A methionine, set in a loop beside a leucine and accompanied by several arginines, marks the site addressed here on Gsl0810, a protein from Gloeobacter. The binder is a helical miniprotein of 85 residues. All structures are computed, and every effect on binding is a prediction drawn from them rather than a measurement.

The target sequence is MKVLWRRSAIEDLDVAREYLQSRNPAAARRVIDRIEEATRRLAVMPYLGKTGHVEETRELVVPRTPYRLIYRIVDERLEIISVIHSAREMPEDQA

The starting binder is MTLKEMTRQYIENVLSDEIAALIDDSLIERNVEALEKRFPDGHENAPEDEVWDSIGNLLFFVLVALQETGDPDKGIAKFLEYVSQ

The two are predicted to dock like this:
Amino acid sequence: MKVLWRRSAIEDLDVAREYLQSRNPAAARRVIDRIEEATRRLAVMPYLGKTGHVEETRELVVPRTPYRLIYRIVDERLEIISVIHSAREMPEDQA
Amino acid sequence: MTLKEMTRQYIENVLSDEIAALIDDSLIERNVEALEKRFPDGHENAPEDEVWDSIGNLLFFVLVALQETGDPDKGIAKFLEYVSQ
């Protein structure tokens, strides 16, 4: 499936890259690679992500990062709408 | 947590309901067997991030193989080849 990045998502990715580079440059490439890999997986399996809060959107947690992809499937294309940073300090899955 | 518990948690928390429905308990157990080969000294002795990444990568290979060929073992085989490099 062809992937289209909405301008807002491109800007989100640029913000994330700058933030990561300034705070932890050693991990920055790995996190960006994980975001890009998550996008490639969605192109292959668009229904991987859970249904989102906004009608006709889906969300995929980018594994081992504080980011989620917000996207939709329209006209057999996948549109990345946002890359959202979640506050994820310590996972609460142990509690 | 066991690899089985971690795999189930990943499926529940990350994957949509329709994709999760493709994964039965038998497939989960086969995934765990492959993960045990990836972490022969025990997953508890590996970085947690690597364990979670392997769970996600394995599930993705398996789901793609299941949808493309109907044979998830091809995805397990691809995963094991990938990690043995």

On the target, that methionine, M45, forms a nonpolar patch with V44 and L48, while R34, R41, K50, R58 and R64 supply positive charge. Each mutant is made from and compared with the baseline, the best design so far. Residues belong to the binder unless assigned to the target.

N31S shortens a helix 3 asparagine that has no lasting contact with the target. The mutant is predicted to be a poorer binder than the baseline. S31 makes no steady contact either, and V64 loses its packing against target M45, which suggests an indirect effect.

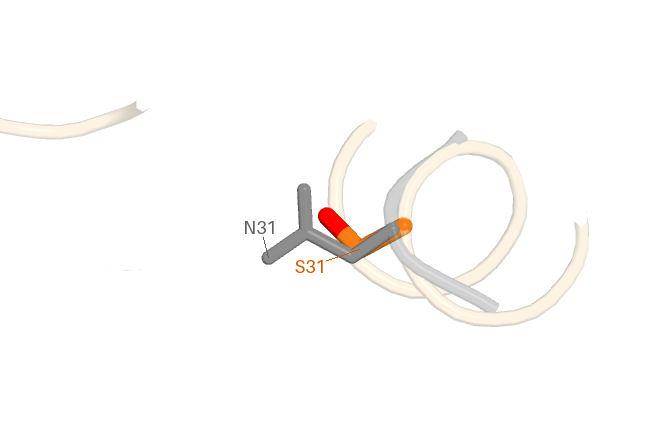
N31S, with no target residue near enough to draw; in the close-ups, old side chains are gray, new ones orange and target residues blue. Here and below, any dashes link polar atoms that lie close in one sampled model; the description keeps to bonds found in a majority of the models.

L63I and Q67H alter two helix 4 residues that rest on target M45. With both in place, modelled binding is weaker. Both still meet the methionine and I63 also reaches target L48, but V64 loses its contact with target M45, so the new shapes may fit the patch less well.

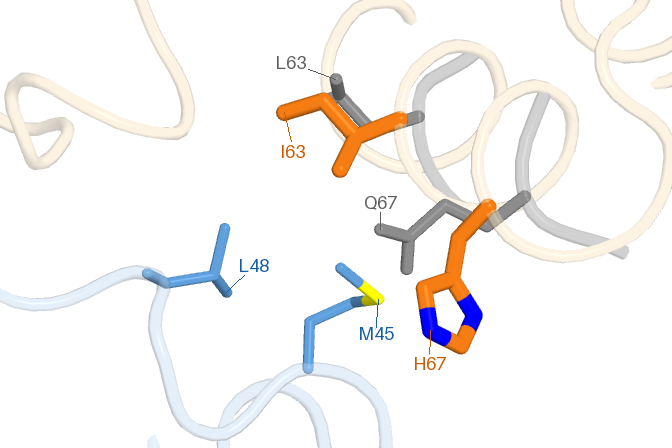
L63I and Q67H beside target M45 and L48.

D49N neutralizes a helix 4 aspartate salt-bridged to target R64, while F60W enlarges the ring lying against target R41, V44, M45 and L48. This mutant is computed to bind far less strongly. It has no reliable pose; lost charge pairing, crowding by the indole, or both could be responsible.

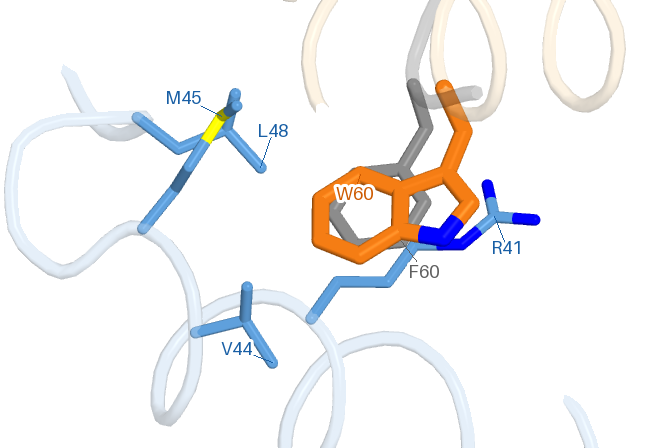
F60W among target R41, V44, M45 and L48.

E12K reverses the charge of a helix 1 residue whose backbone hydrogen-bonds to target K50, and comes with L63I beside target M45. The predicted association is strongly disfavored relative to the baseline. No dependable placement emerges. A lysine may be repelled by this basic surface, although its effect cannot be separated from that of the isoleucine.

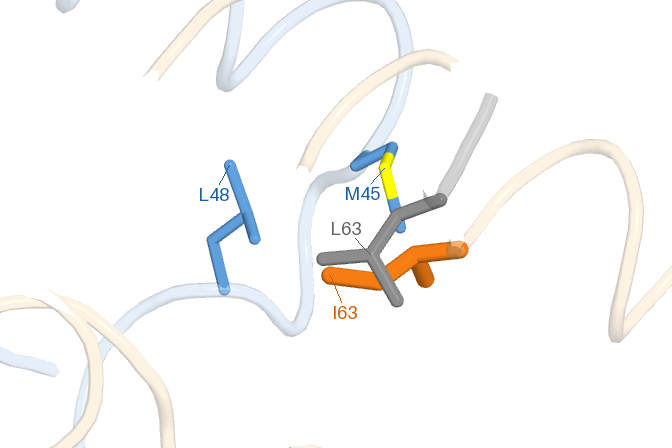
L63I with target M45 and L48.

E18I replaces the helix 2 glutamate that forms a salt bridge with target R58. Recognition of the target is expected to deteriorate sharply. The binding mode becomes uncertain, and since isoleucine cannot pair with arginine, this lone substitution suggests that the bridge is an important anchor.

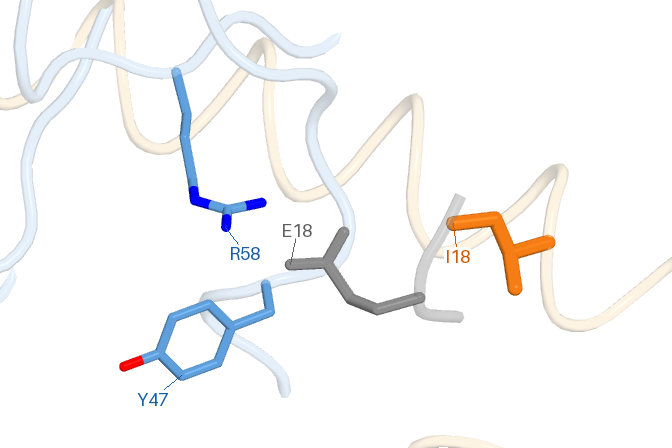
E18I laid onto the earlier design's pose, near target Y47 and R58.

R8K exchanges one basic residue for another at a helix 1 position with no persistent target contact. The modelled complex seems about as tightly bound. K8 also stays clear of the target and preserves the charge, which probably accounts for the tolerance. The baseline keeps R8.

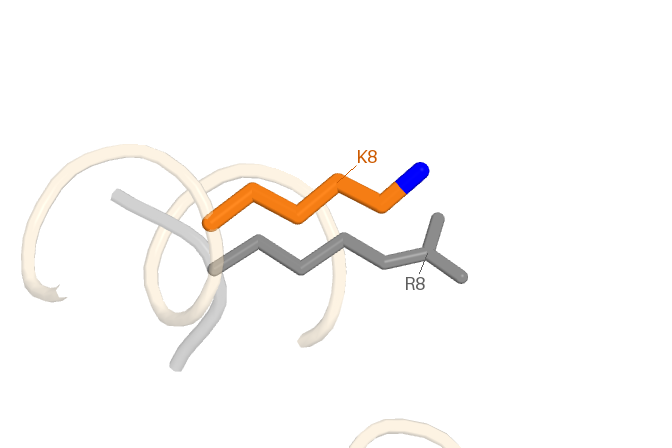
R8K, with no target residue within drawing range.

E12R puts a positive charge where the backbone bonds to target K50, and I19G removes the helix 2 side chain touching target L48. The result is predicted to be a much poorer binder. Its contacts cannot be trusted, but repulsion, lost packing and the flexibility of glycine in a helix are all plausible causes.

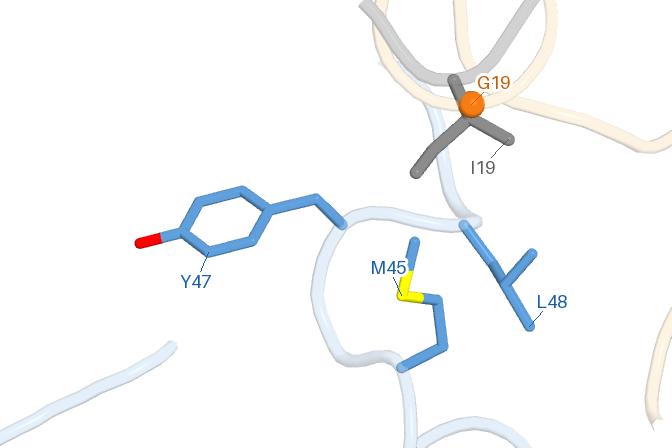
I19G beside target M45, Y47 and L48.

F60I exchanges the ring spanning target R41, V44, M45 and L48 for a smaller, branched side chain. With it in place, computed binding is far weaker. The binder finds no well-defined position, suggesting that hydrophobicity alone is insufficient and that the reach and flat face of phenylalanine matter.

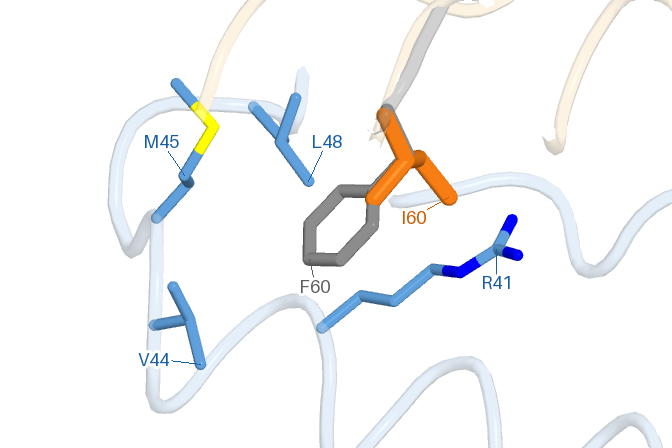
F60I superimposed on the earlier pose, with target R41, V44, M45 and L48.

E18K reverses the charge paired with target R58, and I19D makes the residue against target L48 acidic. The mutant is expected to bind much less strongly. No credible arrangement is found, consistent with two mismatches: like charges facing each other, and a carboxylate against a nonpolar surface.

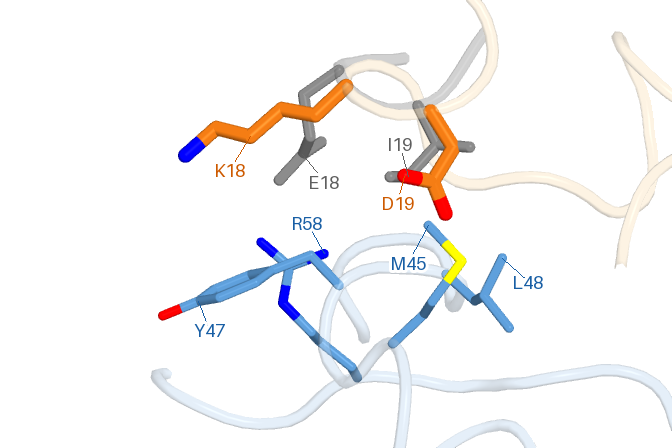
E18K and I19D on the earlier pose, with target M45, Y47, L48 and R58.

E12D shortens the acid whose backbone bonds to target K50, and N13E adds an acid at the next helix 1 position, which only grazes that lysine. For this binder, the predicted association is favored over the baseline. D12 retains the backbone bond, and E13 brushes target K50 and V61. These contacts explain little, though extra negative charge may suit the basic site. The pair is carried forward together.

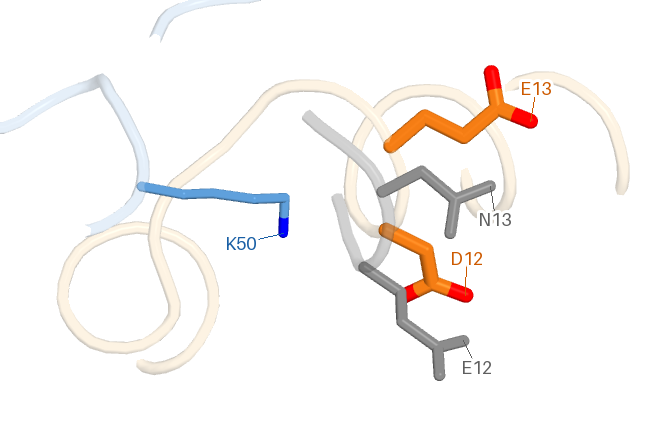
E12D and N13E next to target K50.

S16V changes a loop serine that hydrogen-bonds to the backbone of target Y47 and pairs, main chain to main chain, with target L48; E18Q neutralizes the partner of target R58. Should both be made, modelled recognition deteriorates greatly. The pose is unresolved, perhaps because valine lacks the hydroxyl and glutamine the charge that held this region.

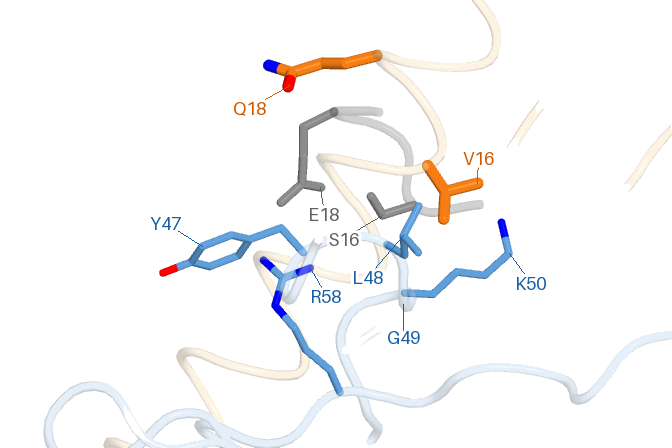
S16V and E18Q on the earlier pose, with target Y47, L48, G49, K50 and R58.

Q67K places a lysine on helix 4, where the baseline's glutamine lightly touches target V44 and M45. The computed complex seems far more loosely bound and has no settled geometry. Such light contacts hardly explain the loss; a positive charge may be unwelcome beside a nonpolar patch in a basic site.

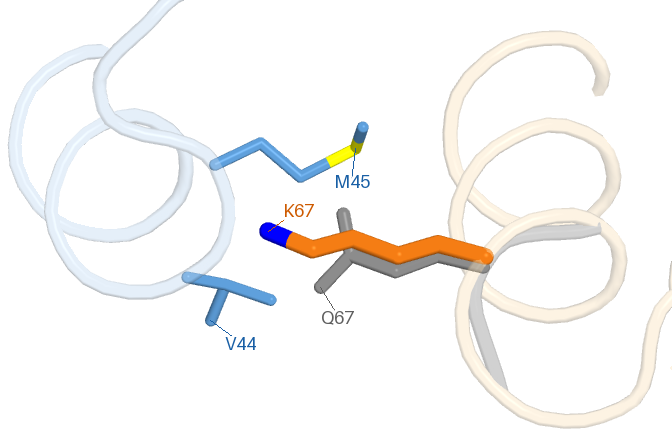
Q67K overlaid on the earlier pose, by target V44 and M45.

D53E lengthens the helix 4 acid bridged to target R34, and L63P substitutes proline for the leucine on target M45. This is predicted to be a far poorer binder. It cannot be placed reliably. Proline probably disturbs the helix, so the tolerance for glutamate at position 53 remains unknown.

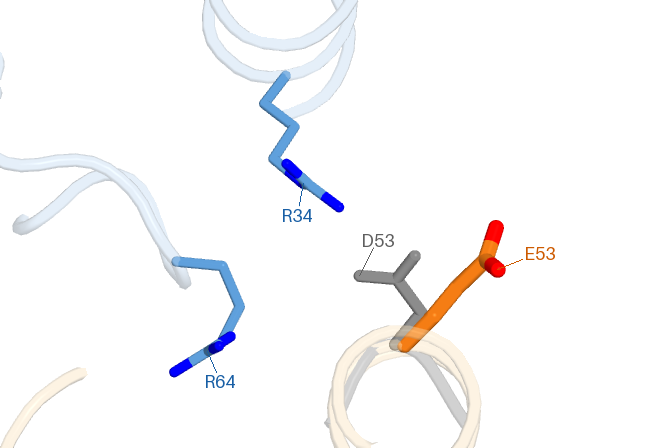
D53E on the earlier pose, with target R34 and R64.

L15Y introduces an aromatic ring at a loop position whose backbone hydrogen-bonds to target K50. With it in place, predicted binding is stronger. Y15 keeps that bond and now lies against target L48, probably extending the nonpolar interface without disturbing the loop. This mutant becomes the baseline.

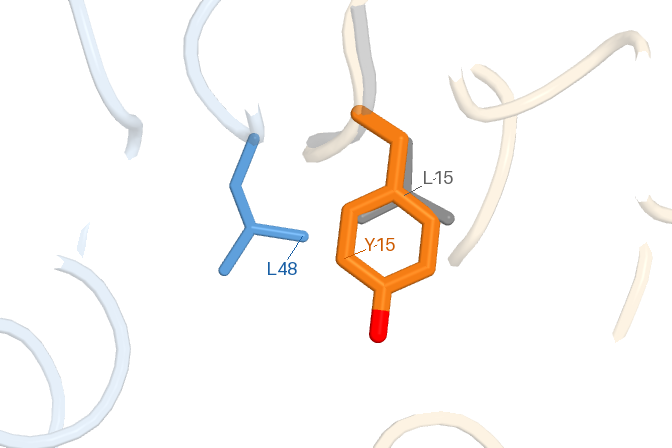
L15Y beside target L48.

S16R replaces the serine bonded to the backbone of target Y47 and L48, and Q67Y the glutamine that now sits against target M45. The mutant is computed to bind far less strongly. No trustworthy pose results. Arginine may be too large and too positive for the loop, though the tyrosine could contribute as well.

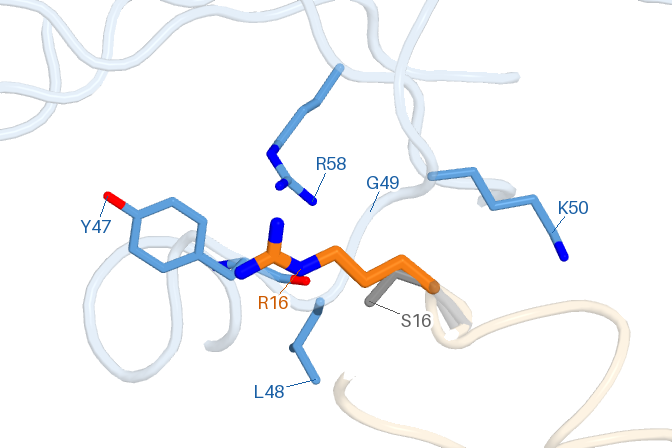
S16R on the earlier pose, with target Y47, L48, G49, K50 and R58.

G56Q adds a side chain where helix 4 just skims target R41, and L63W enlarges the residue on target M45. The modelled association is heavily disfavored. The binder's position is uncertain, possibly because added bulk at either site holds the helix away from the target.

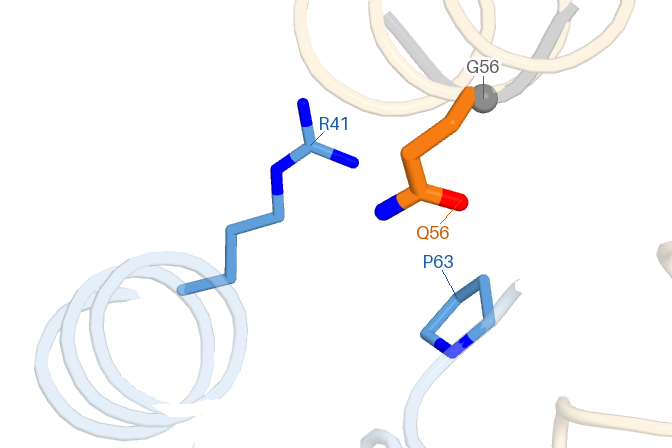
G56Q laid over the earlier pose, near target R41 and P63.

S16T adds a methyl group to the serine bonded to target Y47 and L48, while E48D shortens a helix 4 acid in marginal contact with target R64. Recognition is expected to deteriorate severely. D48 remains marginal, but T16 trades the serine's hydrogen bonds for packing against target G49 and K50. D12 and Y15 lose their bonds to target K50, and E18 its bridge to target R58. New contacts of Y10 with target R41 and V64 with target M45 do not compensate. The clustering of losses suggests that the branched threonine displaces the loop, although it is not tested alone.

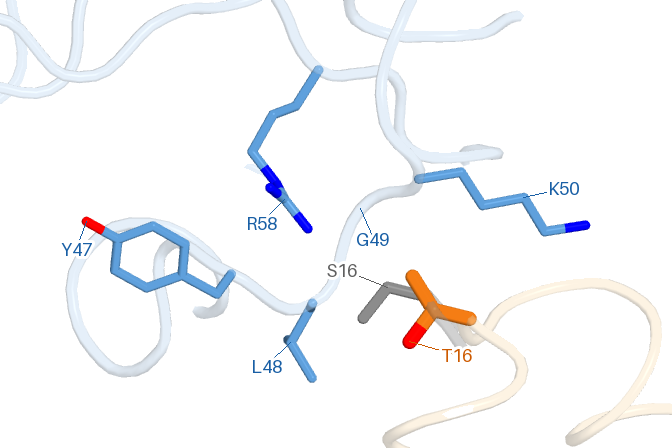
S16T with target Y47, L48, G49, K50 and R58.

L63K puts a charged side chain in place of the leucine against target M45. The predicted complex seems much more loosely bound. It lacks a reliable pose, plausibly because lysine is costly to bury on a nonpolar patch near target R41.

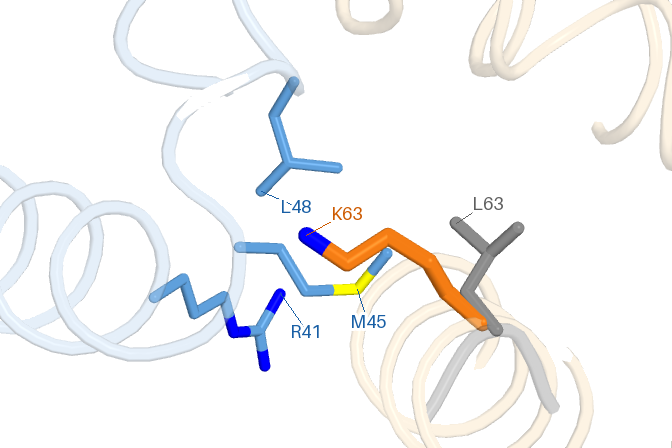
L63K on the earlier pose, with target R41, M45 and L48.

Y15F removes the hydroxyl from the tyrosine that covers target L48 and bonds through its backbone to target K50. The mutant is predicted to be on par with the baseline. F15 keeps both interactions, while Y10 gains a hydrogen bond to target R41 and V64 a contact with target M45. The ring therefore appears to matter more than the hydroxyl. Y15 is retained.

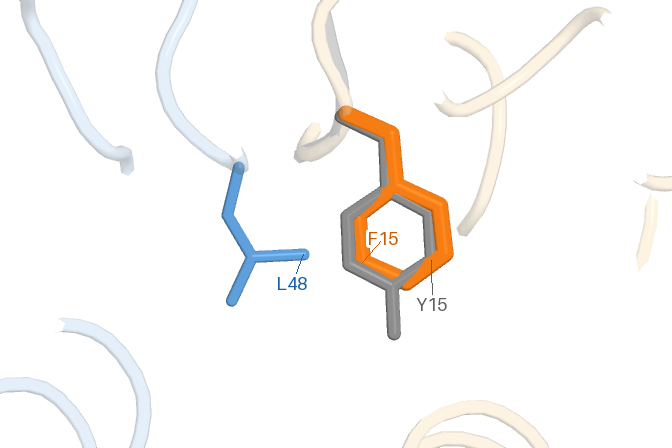
Y15F against target L48.

The best design overall carries E12D, N13E and L15Y, and is predicted to bind far better than the starting binder, with a confidently modelled interface.

Its sequence is MTLKEMTRQYIDEVYSDEIAALIDDSLIERNVEALEKRFPDGHENAPEDEVWDSIGNLLFFVLVALQETGDPDKGIAKFLEYVSQ

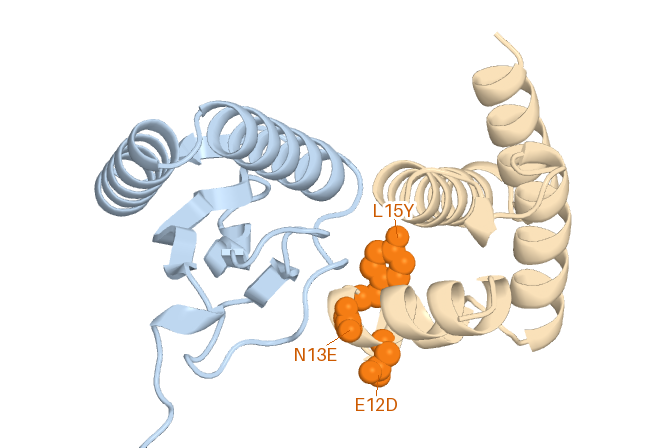
The final complex, with the target pale blue, the binder pale orange and the side chains changed by E12D, N13E and L15Y as orange spheres.

The predictions favor a binder that covers the target's nonpolar patch with closely fitted side chains: phenylalanine at 60, leucine at 63 and glutamine at 67 around target M45, and isoleucine at 19 and an aromatic ring at 15 against target L48. They also favor a small serine at 16, bonded to the target's backbone, alongside the main-chain bonds from positions 12 and 15 to target K50.

Around this core, acids suit the basic surface. E18 pairs with target R58, D49 with target R34 and R64, and D53 with target R34, while D12 and E13 are favored as a pair. N57 bonds to target R41, W52 rests on target R64, and Y10 and V14 meet target P63, though none of these is varied. The predictions disfavor losing the acid at 18, replacing the ring at 60 with isoleucine, and placing lysine at 63 or 67. With less certainty, since the evidence comes from paired substitutions, they also argue against positive charge at 12, extra bulk at 16, 56, 60 or 63, glycine or aspartate at 19, and proline within helix 4.